Student: How does a small protein hold on to a surface that is oily in the middle and charged around the rim? The target is the transcriptional regulator MraZ from Alphaproteobacteria. Its site offers phenylalanines and alanines, but arginines, lysine and acids surround them, so a binder has to bury greasy side chains while answering those charges. Here are the two chains.

Target sequence: MSSAVFMGNGASALDGKGRFALPISFRSVLNAHSDEPGSMLVRAEPRRKCITLFGSKQVDFFQAKADETAQIALTRGDDFDPDQAAVDFWSTIKSVTIDSGGRFTLPPAFRRLYGITDGVFIVGGGRFAQIWDPERYLAESPTNPLAVEECEMFLEELRSKREGRA
Starting binder, 68 residues: SFSYAFILDFLFILIQALDYPGGDSSDLIFSEEDLKKYAKENGASEKEYDFMLEVFRIIRKDIEKQNQ

Structure prediction before any mutation:
């Protein structure tokens, strides 16, 4: 596993096509975590109000642990369909490729599901990062004071743009 | 009753929290108390929670062994 980590926070406006800029430090970590530069995986979190982004090297590691966990469940006699469980999990993940302008396009379904319109707030989580709508991030009452302050400052900027201040 | 899809979702979160570079067990950002809270917040059944706890302890022990 790479020792590089997603740390700190970032923010980006979205353009009309749903494109956003990943902070430069996050791009470096993502490339270290990925088989191909400029590629990232995004997961629609079924039990969180955010999107998780991560590199493709995490797939093999997760699959190995998922196989181990499945063996434990089978030993306990739990009745489950491993193929259906795999579908339920892996269908939440999409691959996105950076464009020539250094931006990623957030898929429309992800934007709709997570209420993302004109901005994203991105929180580092070590081996992954979280992509949030800034208003939803604050609504979850997060305890990280730096992230809260940065998100509030970004949200003020977005609100100013929405009002078209003269 | 027992949703393995929920278990995979938990596993995905756990692996990212416990496989932190350079960490030992004292640096883990996901404790058994965090697991209990996560299970309660997501409405895990007793069977699901017992399984999550077993998996958590196995993976935590594996990480401690890696750190020697």
């Amino acid at each position: 596993m790479s020792s590089a980590v997603f740390m700190g926070n970032g923010a980006s406006a979205l353009d009309g096509k749903g494109r956003f800029a990943l902070p430069i430090s996050f791009r470096s970590v993502l490339n270290a975590h990925s088989d191909e530069p400029g590629s990232m995986l995004v997961r629609a979190e079924p039990r969180r109000k955010c999107i998780t982004l991560f590199g493709s090297k995490q797939v093999d590691f997760f699959q190995a642990k998922a196989d181990e966990t499945a063996q434990i469940a089978l030993t306990r006699g739990d009745d489950f369909d491993p193929d259906q469980a795999a579908v339920d999990f892996w269908s939440t993940i999409k691959s996105v490729t950076i464009d020539s302008g250094g931006r990623f396009t957030l898929p429309p379904a992800f934007r709709r599901l997570y209420g993302i319109t004109d901005g994203v707030f991105i929180v580092g989580g070590g081996r992954f990062a979280q992509i949030w709508d800034p208003e939803r991030y604050l609504a979850e009452s997060p305890t990280n004071p730096l992230a809260v302050e940065e998100c509030e400052m970004f949200l003020e900027e977005l609100r100013s743009k929405r009002e078209g201040r003269a | 009753s027992f949703s393995y899809a929920f278990i995979l979702d938990f596993l995905f979160i756990l692996i990212q929290a416990l496989d932190y570079p350079g960490g030992d067990s004292s640096d883990l950002i996901f404790s058994e108390e965090d697991l209990k809270k996560y299970a309660k917040e997501n409405g895990a059944s007793e069977k699901e929670y017992d399984f999550m706890l077993e998996v958590f302890r196995i993976i935590r022990k594996d990480i401690e062994k890696q750190n020697q």

Tutor: One caution first: every structure and every change in binding we discuss is a model's prediction, not a laboratory measurement. In the starting model, the binder's helix 1 lies over the oily patch, with F12 between the target's F54, F62 and F89. Its D9 pairs with the target's R43, and helix 3 runs along the target's T69, I72 and R76. That is our first baseline.

Student: Take I15T first. I15 sits on the binder's helix 1 and packs against the target's F61, F62 and K65. What happens when it becomes a smaller, partly polar residue?

Tutor: Predicted binding is essentially unchanged, so the baseline stays. T15 still reaches the same three target residues. Threonine keeps a methyl group, which probably preserves enough nonpolar contact here.

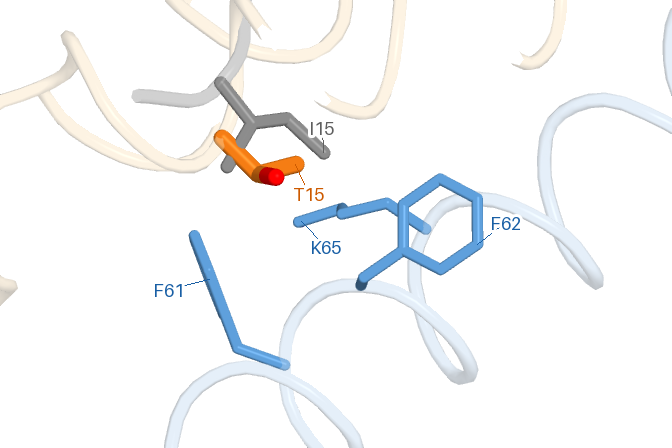
I15T, with the old side chain in gray, the new one in orange and the target's F61, F62 and K65 in blue. Here and below, any dashes link polar atoms that lie close in one sampled model; the text counts only contacts that most of the models share.

Student: Next is F2Y, in the loop before helix 1. F2 rests against the target's D78. Does a hydroxyl group help there?

Tutor: It makes next to no difference to predicted binding, and the baseline is kept. Y2 now packs on the target's F80 instead of D78. Elsewhere, the binder's Q16 and N42 gain hydrogen bonds to the target's R48 and R47, while its Y4 loses a hydrogen bond to the backbone of A70. Those gains and losses may roughly cancel.

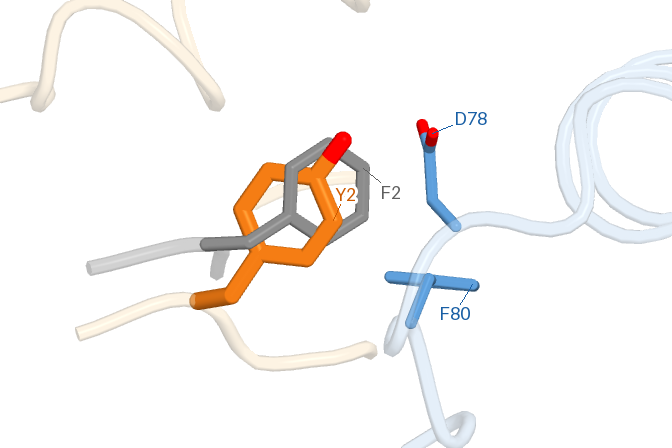
F2Y at the binder's first loop, beside the target's D78 and F80.

Student: Now a triple mutant: F2Y, F12I and D62E. F2 touches D78; F12 is buried among the target's R43, T52, F54, F62 and F89; D62, on helix 3, forms a salt bridge with K65 but sits near the like-charged E68.

Tutor: Predicted binding is much weaker, and the mutant is dropped. The model no longer places the binder with any confidence, so there are no new contacts to read. F2Y alone was harmless, which points suspicion at the other two mutations, but this mutant can't separate them.

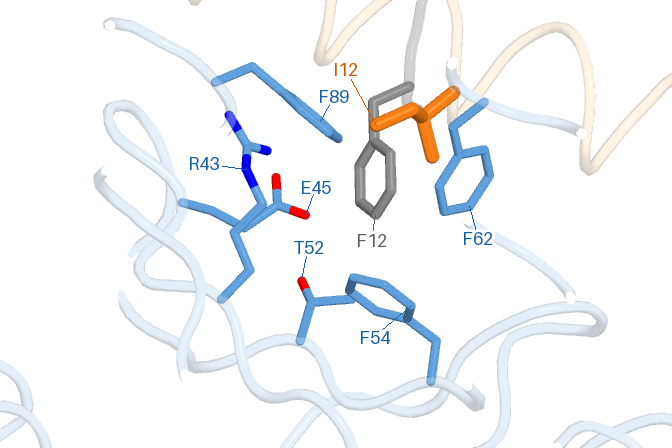
F12I, shown with the target's R43, E45, T52, F54, F62 and F89.

Student: Another triple: F6K, L8R and D62N. F6 packs on the target's R47, L8 on F62, A66, A85 and F89, and D62 pairs with K65.

Tutor: This one is also predicted to bind much more weakly, so the baseline stands. Again the binder has no reliable placement. One plausible contributor is charge: F6K brings a positive side chain towards R47, and L8R puts another into an oily patch. The three mutations arrive together, though, so the blame stays shared.

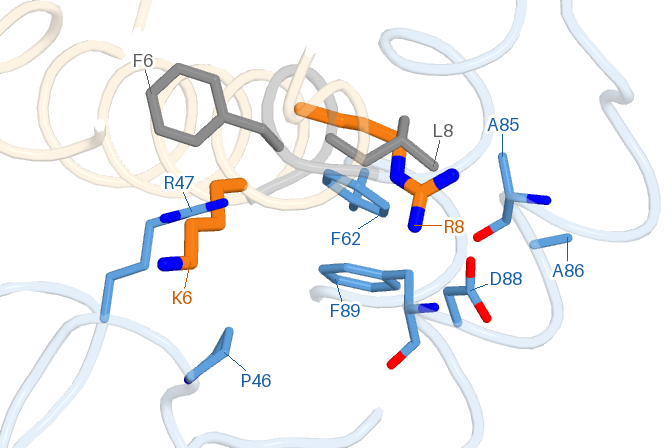
F6K and L8R, laid onto the baseline's pose near the target's P46, R47, F62, A85, A86, D88 and F89.

Student: What about F12Y, Y20F and E54R together? F12 has the buried position we just described, Y20 packs on the target's G126 from a loop, and E54 on helix 3 forms a salt bridge with R76.

Tutor: Much weaker predicted binding once more, with no trustworthy pose, and the baseline is unchanged. E54R would replace attraction to R76 with repulsion, which may contribute. F12Y also adds a polar group among phenylalanines, and nothing here tells us which matters more.

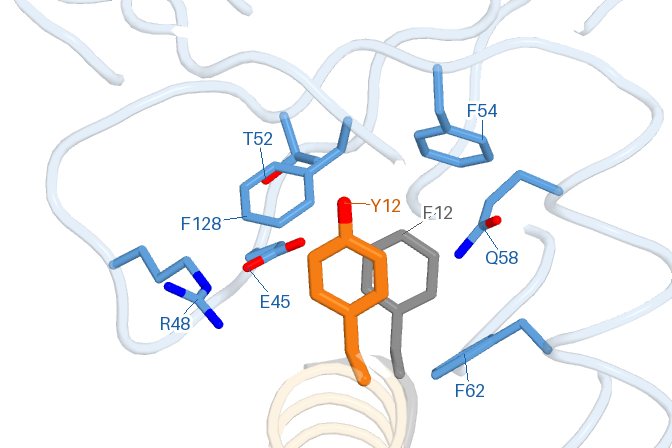
F12Y, near the target's E45, R48, T52, F54, Q58, F62 and F128.

Student: The next mutant has F6L, Y20G and I58H. F6 still packs on R47, Y20 on G126, and I58, on helix 3, on the target's I72.

Tutor: Predicted binding is stronger, and all three mutations carry forward into a new baseline. L6 keeps the R47 contact. G20 makes a hydrogen bond to the target's R127 through its own backbone. H58 still packs on I72 and adds a hydrogen bond to E68. The new polar contacts may help, but no single mutation can claim the gain.

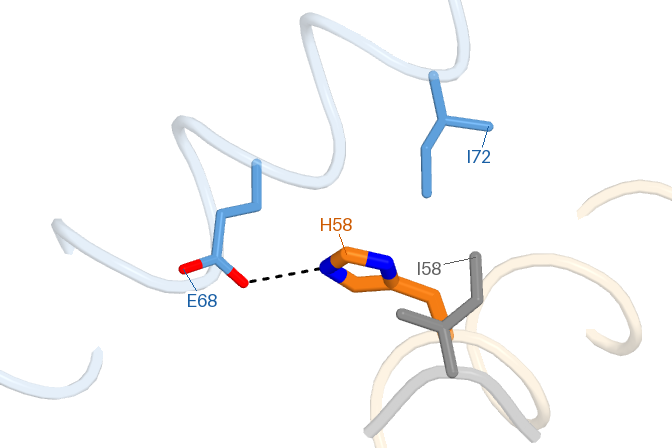
I58H on the binder's helix 3, facing the target's E68 and I72.

Student: On that baseline, try D62Q alone. D62 has its salt bridge with K65 and its awkward neighbour E68.

Tutor: Predicted binding barely moves, so D62 remains. Q62 forms hydrogen bonds to both K65 and E68. Losing the charge gives up attraction to the lysine but also removes repulsion from the glutamate, a trade that could plausibly come out even.

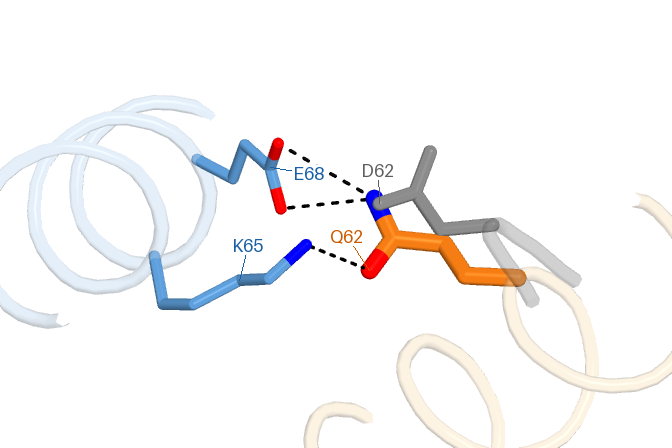
D62Q, between the target's K65 and E68.

Student: Then F12M, F51S and D62L. F12 now touches E45 as well as R43, T52, F54, F62 and F89. F51, on helix 3, packs on the target's T69, I72, A73 and R76, and D62 is as before.

Tutor: The mutant falls to much weaker predicted binding, and the baseline is retained. No confident arrangement survives. Two aromatic side chains are lost at once, and F51S also puts a small polar residue beside I72 and A73, so lost oily contact is a reasonable suspect. The individual shares remain unknown.

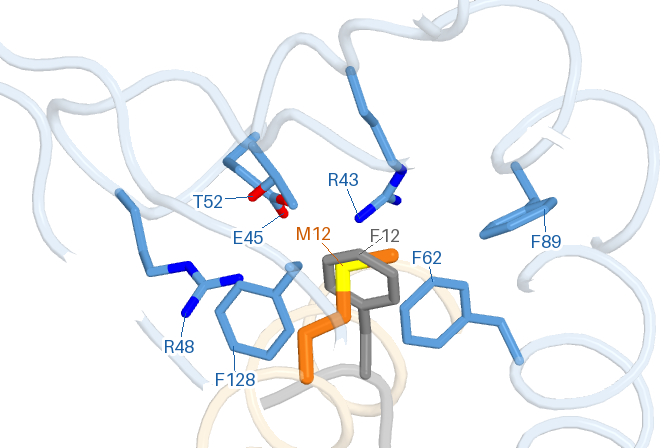
F12M, shown with the target's R43, E45, R48, T52, F62, F89 and F128.

Student: If oily contact matters, does L8F add some? In this baseline L8 packs on the target's A85 and F89.

Tutor: Predicted binding stays about level, and L8 is kept. F8 does spread further, touching F62, A66 and F80 as well as A85 and F89. But the binder's Y4 loses its packing on T69 and its hydrogen bond to the backbone of A70, which may offset the larger ring's contacts.

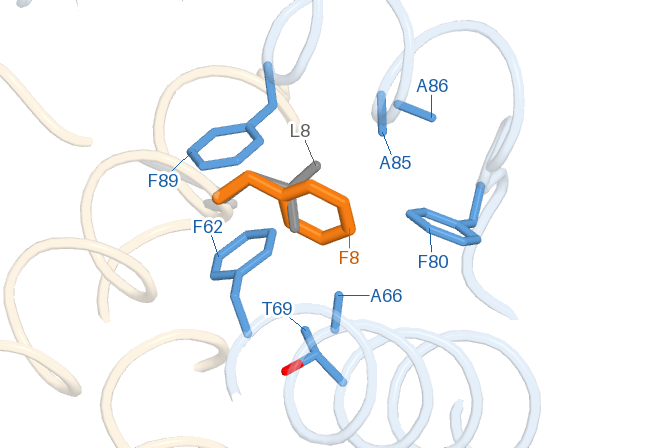
L8F, near the target's F62, A66, T69, F80, A85, A86 and F89.

Student: V55A looks gentle. V55 is on helix 3 and only grazes the target's T69.

Tutor: Predicted binding is weaker even so, and the valine stays. A55 grazes T69 just as lightly, while the binder's I59 loses its packing on K65 and Y4 swaps some contacts. The smaller side chain leaves less nonpolar surface, but the listed contacts don't fully account for the drop.

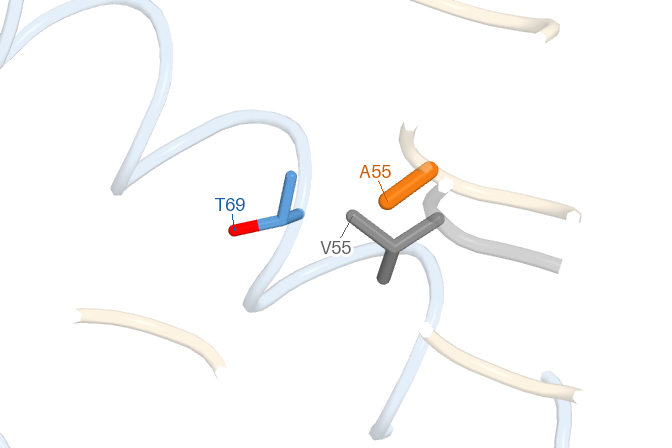
V55A on helix 3, beside the target's T69.

Student: And D9E, which keeps the charge? D9, on helix 1, has a salt bridge with the target's R43, packs on P46 and R47, and lies close to the acidic E45.

Tutor: Predicted binding becomes much weaker, and D9 is restored. The binder's placement is lost, so no new contacts can be trusted. Since the charge is the same, the likely issue is the longer side chain, which may not fit where aspartate does.

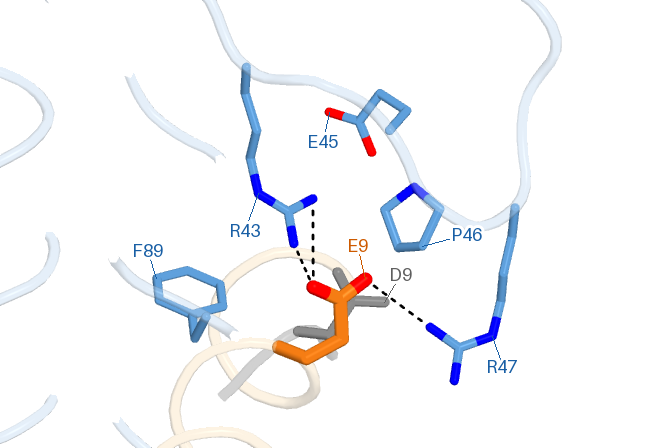
D9E, near the target's R43, E45, P46, R47 and F89.

Student: Can we now test F12I by itself? F12 still packs on R43, E45, T52, F54, F62 and F89.

Tutor: This single mutation gives much weaker predicted binding, and F12 stays. The pose is again unreliable. Isoleucine is oily but not aromatic, so oiliness alone seems insufficient among these phenylalanines. It also makes F12I a strong suspect in the earlier triple, though that mutant had a different baseline.

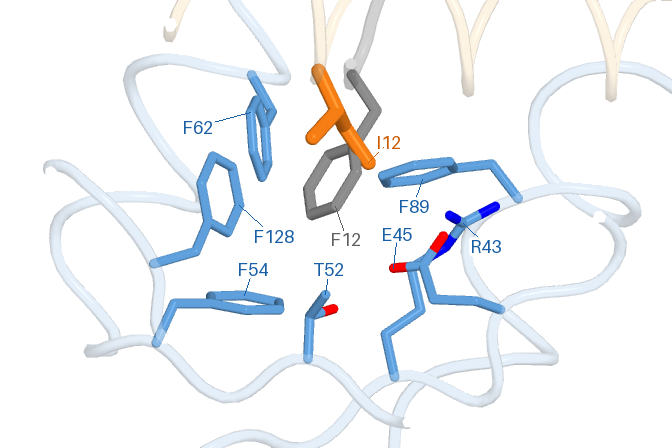
F12I as a single mutation, with the target's R43, E45, T52, F54, F62, F89 and F128.

Student: Next, L11F, G20W and P21S. L11, on helix 1, packs on the target's F62, K65 and A66; G20 has its backbone hydrogen bond to R127; P21 packs on M1 and S2.

Tutor: Predicted binding is far weaker, with no dependable pose, and the baseline holds. Two of the changes add considerable bulk, which might clash with a close fit. Nothing isolates L11F, G20W or P21S, so none can be singled out.

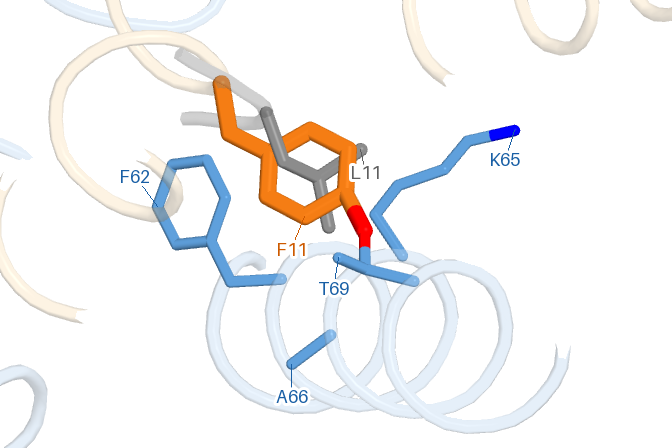
L11F, near the target's F62, K65, A66 and T69.

Student: Back to helix 3 with F51L. F51 packs on T69, I72, A73 and R76.

Tutor: Predicted binding is much stronger, and F51L joins the baseline. L51 gives up T69 but keeps I72, A73 and R76. Nearby, K47 gains a hydrogen bond from its backbone to R76, and F2 packs on D78 again. A smaller oily side chain probably suits this spot better than a bulky ring.

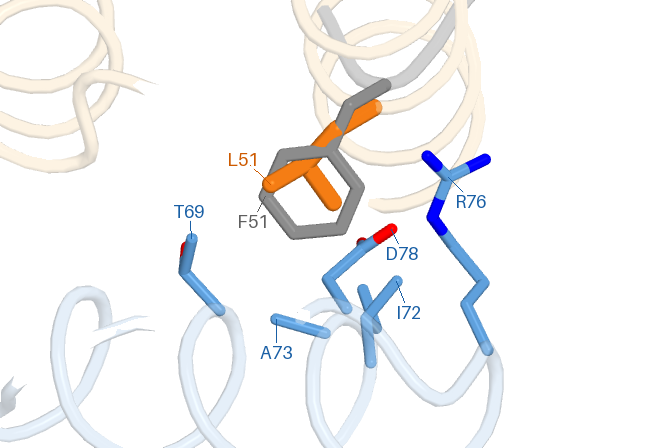
F51L, facing the target's T69, I72, A73, R76 and D78.

Student: Y38E, on helix 2, puts an acid near arginines. Y38 only brushes the target's R47.

Tutor: Predicted binding is much weaker, and Y38 remains in the baseline. Yet E38 forms a salt bridge with R48, and L8 gains packing on F62. The binder's D9 does lose packing on R47, but the contacts as a whole don't explain so large a fall.

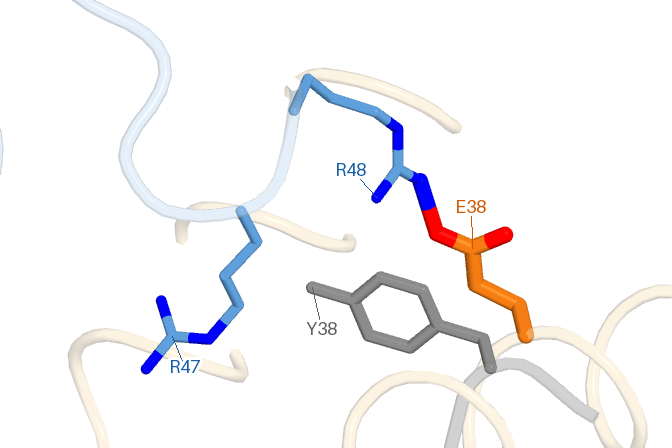
Y38E on helix 2, near the target's R47 and R48.

Student: Finally, Y4P, near the start of helix 1. Y4 packs on T69, F80 and A85, and its side chain hydrogen-bonds to the backbone of A70.

Tutor: Predicted binding is stronger, so Y4P is carried forward. P4 keeps F80 and A85 but loses T69 and the hydrogen bond. Around it, F2 reaches D79, I7 reaches F80 and L8 reaches F62. Proline is compact and nonpolar, so its neighbours' added oily contact may outweigh what tyrosine gave.

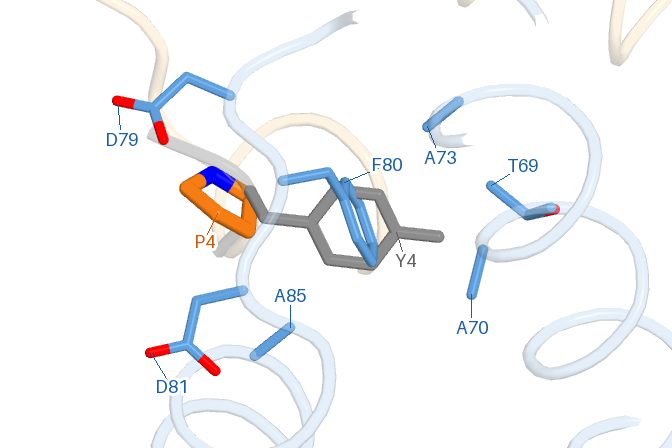
Y4P, near the target's T69, A70, A73, D79, F80, D81 and A85.

Student: So which design comes out on top?

Tutor: The last baseline, with Y4P, F6L, Y20G, F51L and I58H. Its predicted binding is much stronger than the starting design's.

Final design: SFSPALILDFLFILIQALDGPGGDSSDLIFSEEDLKKYAKENGASEKEYDLMLEVFRHIRKDIEKQNQ

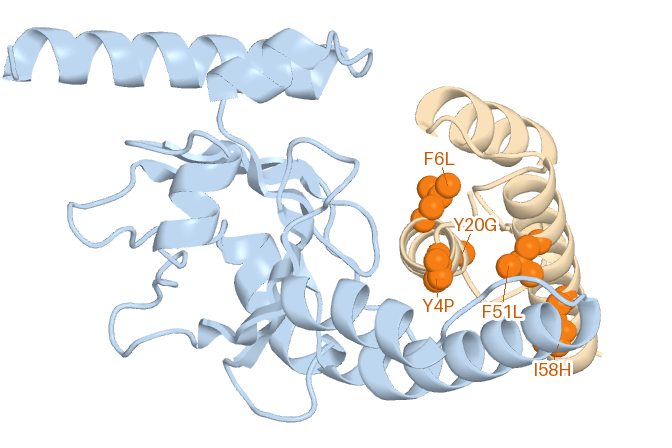
The whole final complex, with the target in pale blue, the binder in pale orange and the side chains that differ from the start as orange spheres.

Student: What does this target want from a binder, then?

Tutor: The predictions favor an oily helix 1 with one precisely sized acid. Keep F12 aromatic and without a hydroxyl: isoleucine fails alone, while tyrosine and methionine fail only in combinations. Keep D9 as aspartate, since glutamate's matching charge isn't enough beside R43. L8 can be leucine or phenylalanine; arginine there appears only in a failed triple. L11 also covers F62 and A66, but its one replacement was never tested alone.

On helix 3, position 51 favors leucine over phenylalanine against I72 and A73, and serine is doubtful. Keep V55, and keep E54 opposite R76, although its charge reversal was never isolated. H58 offers E68 a hydrogen bond, but its benefit is shared with L6 and G20.

Some positions are forgiving. Phenylalanine or tyrosine serves at 2, isoleucine or threonine at 15, and aspartate or glutamine at 62. At 4, compact proline is favored over tyrosine, despite the lost hydrogen bond. Avoid assuming that an extra contact always helps: Y38E gains a salt bridge and still weakens predicted binding, so Y38 is best left alone.